# Recognition of an Mth938-like domain-containing protein by a helical minibinder

The binder covered a surface of the Mth938-like domain-containing protein built mostly from loops, with some contribution from strands. Aromatic rings and a cysteine lay there alongside histidines, threonines and an arginine, offering both nonpolar packing and polar partners.

Target sequence: MIDSYSFGKIVIDGKEYTNDVIIFPDRVKSGWWRKEGHSLYPEDIEDITKESPEVLVVGTGAYGRLSIPSKTREYIKSDGIEIIAEKTEEACKTYNDLKDEKKTIAALHLTC

Starting binder, 70 residues: SNHYLSKEIRDFMEGIRKDVARLPFSKLFKQRVRNLFKEVRILAKQGKMSDEQILDFIDRRIQQIIKEDQ

Modelled complex:
Amino acid sequence: MIDSYSFGKIVIDGKEYTNDVIIFPDRVKSGWWRKEGHSLYPEDIEDITKESPEVLVVGTGAYGRLSIPSKTREYIKSDGIEIIAEKTEEACKTYNDLKDEKKTIAALHLTC
Amino acid sequence: SNHYLSKEIRDFMEGIRKDVARLPFSKLFKQRVRNLFKEVRILAKQGKMSDEQILDFIDRRIQQIIKEDQ
Repeated sequence: MIDSYSFGKIVIDGKEYTNDVIIFPDRVKSGWWRKEGHSLYPEDIEDITKESPEVLVVGTGAYGRLSIPSKTREYIKSDGIEIIAEKTEEACKTYNDLKDEKKTIAALHLTC
Repeated sequence: SNHYLSKEIRDFMEGIRKDVARLPFSKLFKQRVRNLFKEVRILAKQGKMSDEQILDFIDRRIQQIIKEDQ
């Protein structure tokens, strides 16, 4: 459960993270790194797609600057995964709403 | 002094300034952000980077500064 989020900081199950994260159903990956800082490509989410979640929630940063090219959206859709992309504050709320209803993974950019 | 910065860049930097001011960041972190903004003004005056390149540079440096403050 995401307890709180602010610019550059997220608290998940009582633990603080200051790097980008991926929230899996049973663990949190700290230090989620992307090849391009503000574009999401299929190679950035291979660990996510191999888990076959029902929903991927993408937090696009505090100011919504992380873009998801149509190629990447089609890649996710082709694996049967629903993508929801929102500014990270809203993405946190969406994750908390969905995590107990569907197999949900969150990939969250915490800064700009 | 900021006439080389587009409105988009100025608004972006102001948003960061407000978030940094209201959150419990260290004095060193705040100093590094101020130094970054000085560097951004120099890059903007040089005219060799697009607005998108400047925005990406800012975010990359902010992420690095956050890591260094830990």

Binder helix 1 lay against target Tyr63 and Cys112, and the loop after it reached target Ser6 and Phe7. Helix 3 ran from target Arg65 and His38, past His109 and Thr111, to Thr18 and Asn19. Each design was compared with its parent, the best design up to that point. Every structure, gain, loss and tie described here was computed rather than measured.

## 1. D19V and Q63L

Binder Asp19, in helix 1, rested against target Phe7 and hydrogen-bonded to target Tyr63, while binder Gln63, in helix 3, only grazed target His109 and Thr111. With D19V and Q63L present, the binder's hold was predicted to loosen.

The variant could not be placed reliably on the target. Losing the hydrogen bond may have contributed, but the two mutations were not separated. The starting design remained the parent.

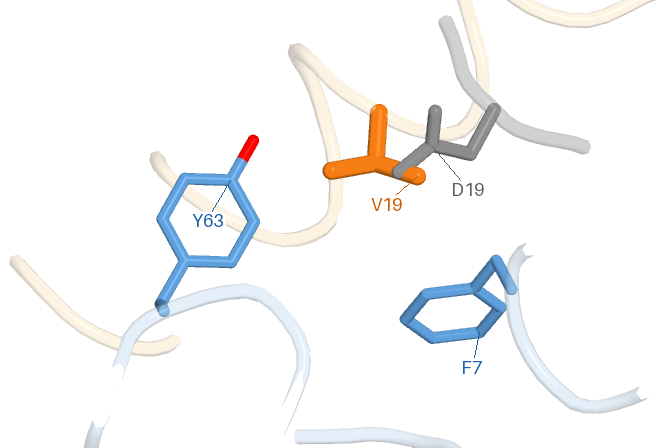
The D19V site with target Phe7 and Tyr63, showing the old side chain in gray, the new one in orange and target residues in blue. Throughout, dashed lines are the polar contacts of just the one model drawn; the description keeps to bonds found in a majority of the models.

## 2. D59M

Binder Asp59, in helix 3, lay against target His38 and Cys112 and hydrogen-bonded to His109, Thr111 and the Cys112 backbone. After D59M, the complex was expected to form about as readily as before.

Methionine gave up the hydrogen bonds but packed against target His38, Arg65 and Cys112, and binder Phe25 settled onto target Phe7. Added packing plausibly offset the polar losses. The mutation was not kept.

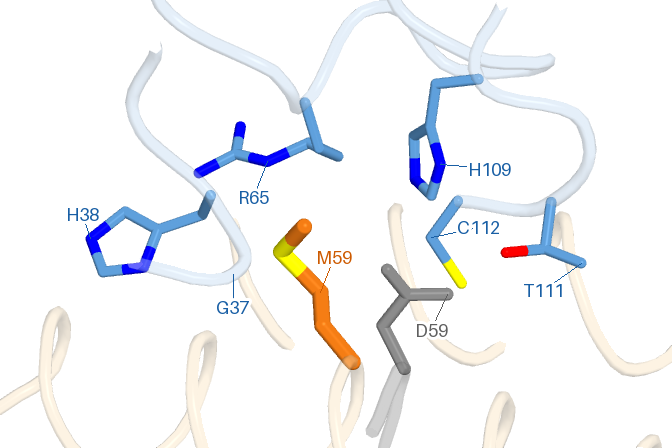
The D59M site with target Gly37, His38, Arg65, His109, Thr111 and Cys112.

## 3. K67M and Q70I

Binder Lys67, late in helix 3, touched target Asn19, and the binder's terminal Gln70 touched target Thr18. The predicted affinity of the K67M and Q70I variant was essentially maintained.

Both nonpolar replacements merely brushed those partners, suggesting that the original contacts contributed little. The parent was unchanged.

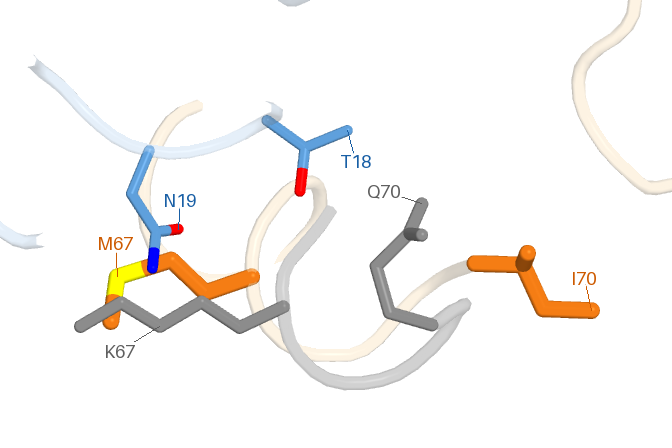
The K67M and Q70I sites with target Thr18 and Asn19.

## 4. D19F and I66N

D19F put a ring in place of the aspartate that met target Phe7 and Tyr63, and I66N put an amide in place of the helix 3 isoleucine resting on target Thr18. When both were applied, computed binding went down.

No dependable model of the complex emerged. Phenylalanine could not have kept the aspartate's hydrogen bond, and asparagine offered less nonpolar surface, so either might have been responsible. Both were dropped.

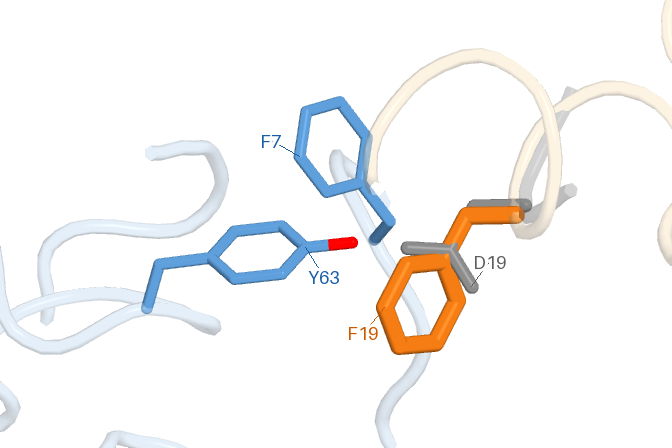
The D19F site with target Phe7 and Tyr63.

## 5. I16V and L23M

Binder Ile16, in helix 1, contacted target Tyr63 and Cys112, and binder Leu23, in the following loop, contacted target Ser6 and Phe7. For I16V with L23M, the prediction was that binding held roughly steady.

The smaller valine lost target Cys112 but stayed against Tyr63 and added a backbone hydrogen bond to it, while the methionine moved to target Lys9. These conservative exchanges apparently traded contacts of similar worth. Neither was carried forward.

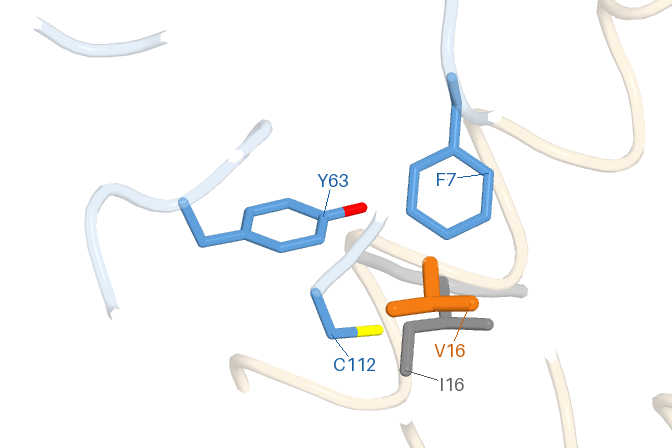
The I16V site with target Phe7, Tyr63 and Cys112.

## 6. Q63R

Q63R placed a long, positive side chain on helix 3, where glutamine had skimmed target His109 and Thr111. Calculations indicated that it was about neutral toward complex formation.

The arginine formed a salt bridge with target Asp20 but also approached target Arg34, so attraction and repulsion may have cancelled. The parent stayed in place.

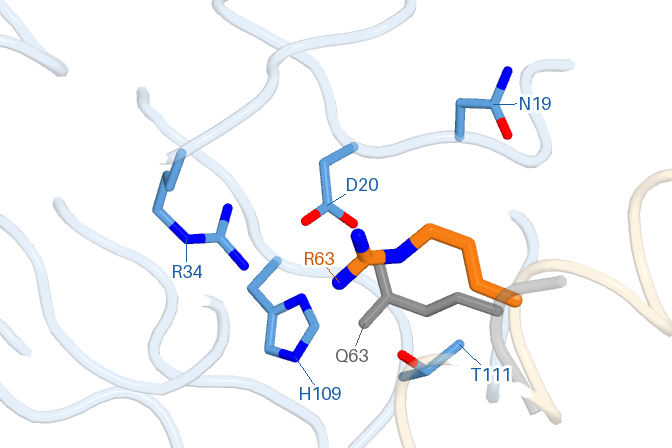
The Q63R site with target Asn19, Asp20, Arg34, His109 and Thr111.

## 7. D19Y and D59Q

This design replaced both the binder aspartate that hydrogen-bonded to target Tyr63 and the one that bonded to target His109, Thr111 and Cys112. With D19Y and D59Q in place, the modelled hold on the target loosened.

The bound arrangement was too uncertain to interpret. Because binder position 59 had tolerated methionine, suspicion fell on position 19, although glutamine need not have behaved like methionine. The pair was discarded.

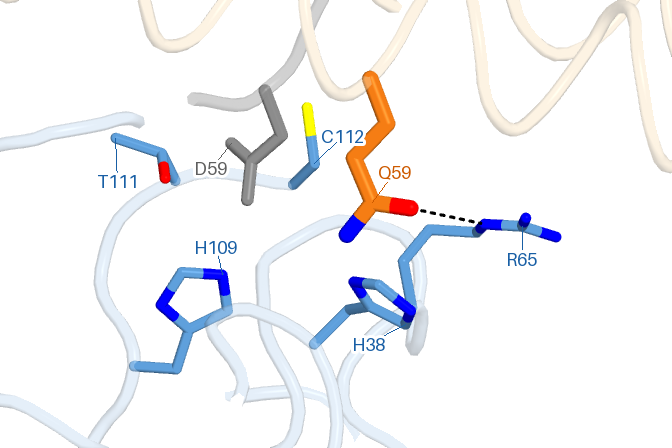
The D59Q site with target His38, Arg65, His109, Thr111 and Cys112.

## 8. G15A and L28K

Binder Gly15, in helix 1, made a backbone hydrogen bond to target Tyr63, whereas binder Leu28, in helix 2, had no lasting contact with the target. After G15A and L28K, the complex was predicted to form more readily.

Alanine packed against target Tyr63, and the lysine stayed clear of the interface. A methyl group suits an aromatic neighbor, and alanine favors a helix more than glycine does. That made G15A the easier explanation, though L28K could also have contributed. This design became the parent.

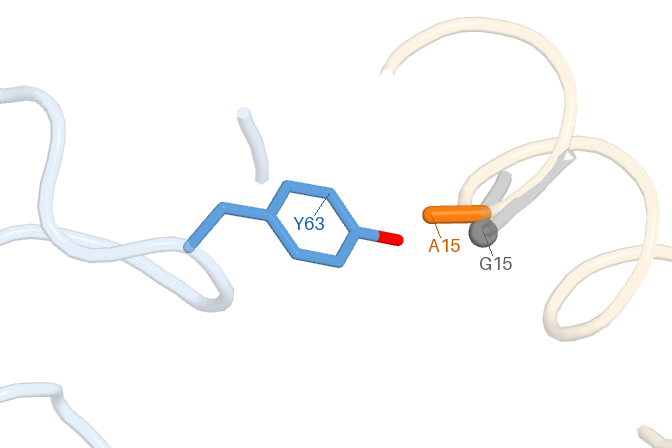
The G15A site with target Tyr63.

## 9. F25L

Binder Phe25, in the loop after helix 1, made only glancing contact with target Phe7. The F25L variant's predicted affinity decreased.

No trustworthy placement was obtained. Since leucine preserved hydrophobicity, the ring's size or flat shape probably mattered, whether for reaching the target or for supporting the loop. Phenylalanine was retained.

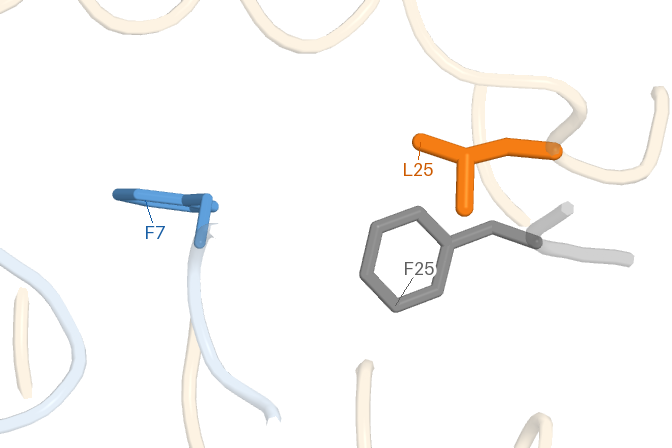
The F25L site with target Phe7.

## 10. F29L and I65Y

Neither binder Phe29, in helix 2, nor binder Ile65, in helix 3, touched the target consistently. When F29L and I65Y were applied, computed binding went up.

The new side chains made no steady contact either, but the interface shifted. Binder Phe25 now lay against target Phe7 and Lys9, and binder Gln63 hydrogen-bonded to target Thr111. Meanwhile, target Arg65 lost its contacts with binder Phe12 and Glu52, and target Ser6 parted from binder Leu23. Repacking within the binder may have adjusted the face it presented, though neither mutation could be credited alone. Both passed into the new parent.

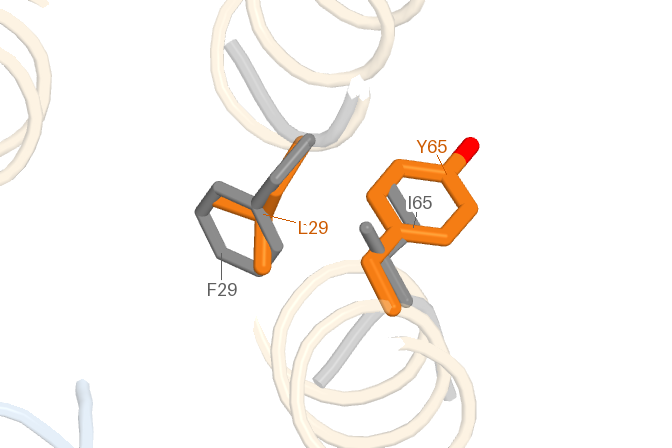
The F29L and I65Y sites, with no target residue near enough to be drawn.

## 11. Q46E and R60E

Binder Gln46, in helix 2, had no regular target partner, and binder Arg60, in helix 3, lightly touched target Lys35 and Gly37. The verdict for Q46E with R60E was that predicted binding deteriorated sharply.

Binder Glu46 remained uninvolved and Glu60 just reached target His38. Binder Gln63 lost its hold on target Thr111, despite gains elsewhere at target Arg65 and His38. The added negative charge may have been unwelcome, particularly beside binder Asp56 and Asp59, but the contacts did not explain so large a loss. Neither mutation was kept.

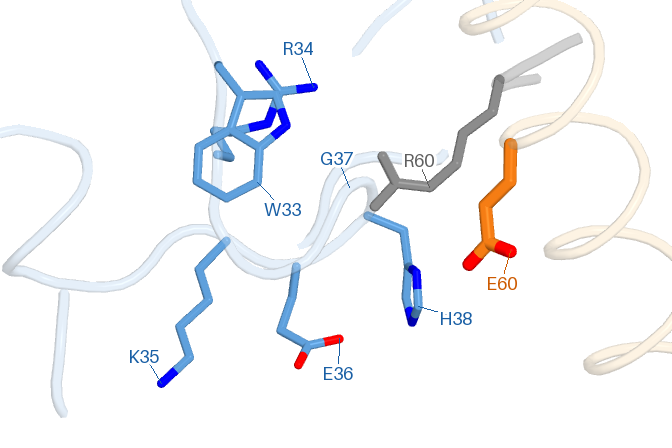
The R60E site with the target stretch from Trp33 to His38.

## 12. F25R

F25R put a charged side chain in place of the loop ring that now lay on target Phe7 and Lys9. Calculations indicated that it strongly disfavored complex formation.

Arginine found no stable partner. Binder Gln63 also left target Thr111, and binder Ile66 left target Thr18, although new packing appeared at target Arg65 and Cys112. As with leucine, removing the ring was the likely cause, perhaps aggravated by positive charge near target Lys9. The parent was retained.

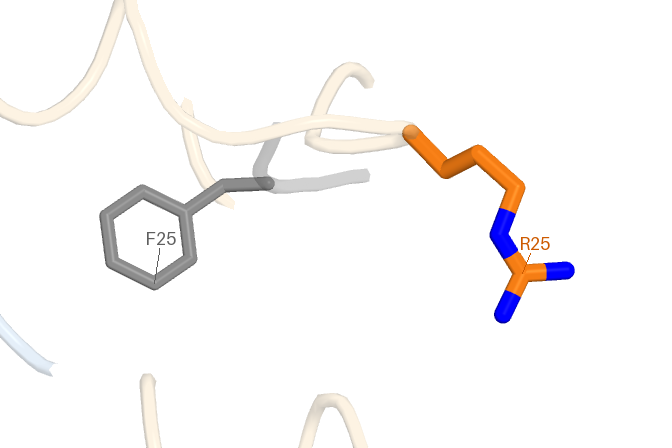
The F25R site, with the old binder laid onto the new pose and no target residue near enough to be drawn.

## 13. A15V and F25Y

In the parent, binder Ala15 met target Tyr63 through packing and a backbone hydrogen bond, and binder Phe25 covered target Phe7 and Lys9. With A15V and F25Y present, the binder's grip was expected to weaken.

Valine kept the packing but lost the hydrogen bond, while tyrosine exchanged the ring's packing for a hydrogen bond to the backbone of target Phe7. Either a β-branched residue in the helix or a hydroxyl on the ring could have been costly. The design was set aside.

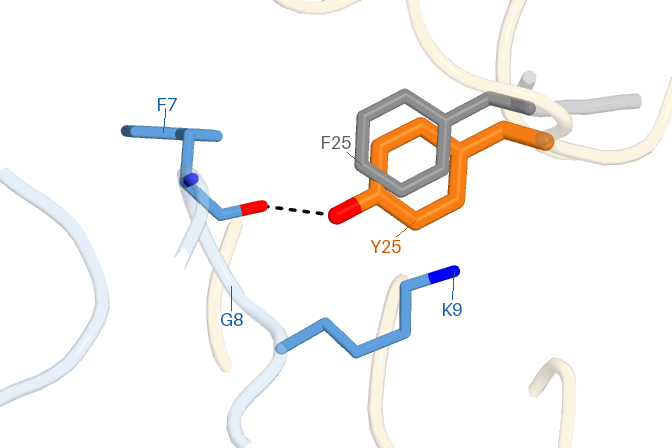
The F25Y site with target Phe7, Gly8 and Lys9.

## 14. L23Q and Q63M

Binder Leu23 rested on target Phe7, and binder Gln63 packed against and hydrogen-bonded to target Thr111. After L23Q and Q63M, the complex was predicted to form far less readily.

The new glutamine bonded to target Ser6 instead of covering Phe7, and the methionine only skirted target Asp20, His109 and Thr111. Binder Phe25 lost target Lys9 and binder Asp59 lost target His38, although other contacts formed at target Arg65 and His38. Each position seemed to have lost the chemistry suited to its partner, but their shares of the loss were unknown. Neither mutation was adopted.

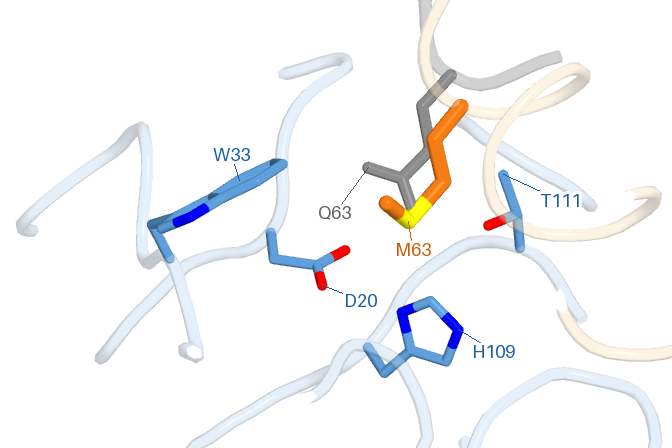
The Q63M site with target Asp20, Trp33, His109 and Thr111.

## 15. D19V and L55S

Binder Asp19 still engaged target Phe7 and Tyr63, and binder Leu55, in helix 3, leaned on target Arg65. The computed affinity of the D19V and L55S variant decreased.

Valine retained target Phe7 without the bond to Tyr63, and serine scarcely reached target His38 and Arg65. Binder Phe25 also slipped off target Phe7, and binder Gln63 lost its bond to target Thr111. The result again fitted a need for aspartate at binder position 19, though lost leucine packing could equally have mattered. The parent stood.

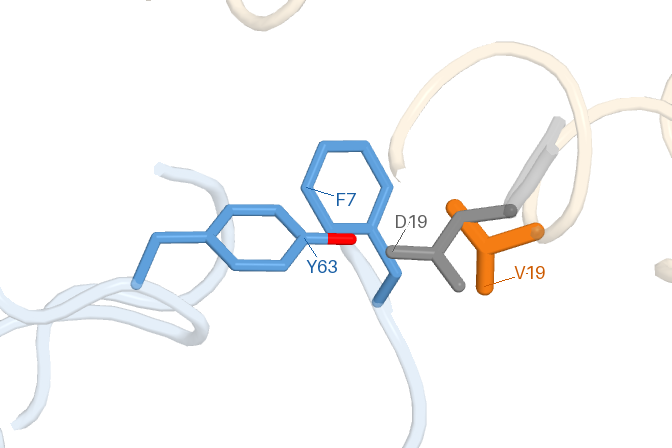
The D19V site with target Phe7 and Tyr63.

## 16. F12M

Binder Phe12, in helix 1, lay against target Tyr63 and Cys112. When F12M was applied, predicted binding went up.

Methionine kept both partners and added target Arg65. Elsewhere, binder Leu23 regained target Ser6, binder Ile66 reached target Gly8, and binder Gln70 hydrogen-bonded to target Glu16. A flexible nonpolar chain probably followed this surface better than a rigid ring. The mutation was kept.

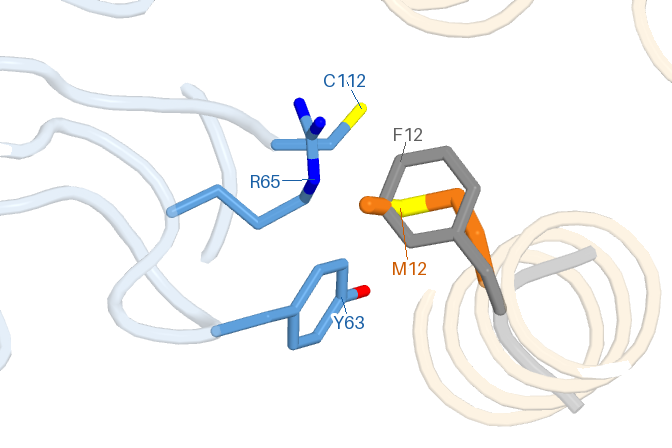
The F12M site with target Tyr63, Arg65 and Cys112.

## The resulting binder and its interface

Design 16 was the best overall, carrying F12M, G15A, L28K, F29L and I65Y. It was predicted to be a far better binder than the starting design, and its interface was modelled with confidence.

Final sequence: SNHYLSKEIRDMMEAIRKDVARLPFSKKLKQRVRNLFKEVRILAKQGKMSDEQILDFIDRRIQQYIKEDQ

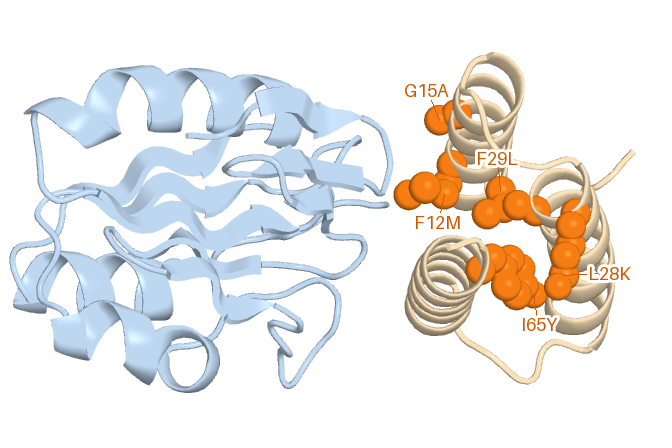
The whole final complex, with the target in pale blue, the binder in pale orange and side chains that differ from the start as orange spheres.

The predictions favored close nonpolar cover of target Tyr63, Cys112 and Phe7. On the binder, this meant a flexible methionine at 12, a small alanine at 15, aliphatic side chains at 16, 23, 62 and 66, and phenylalanine at 25. They also favored binder Leu29 and Tyr65 as a pair, away from direct contact.

Polar contacts completed the favored interface. Binder Asp19 hydrogen-bonded to target Tyr63, and every design lacking it fared worse, though always with a second mutation. Binder Glu8 and Glu52 formed salt bridges with target Arg65, against which binder Leu55 packed. Binder Asp56 and Asp59 bonded to target His38, and Asp59 also to target His109, Thr111 and Cys112. In the starting design, methionine was tolerated at binder position 59, as were arginine at 63 and nonpolar residues at 67 and 70.

The predictions argued most directly against replacing binder Phe25 with an aliphatic or positively charged residue. On the weaker evidence of paired mutations, they also discouraged removing binder Asp19, making positions 23, 55 or 66 polar, making position 63 nonpolar, combining valine at 15 with tyrosine at 25, and adding acids at 46 and 60.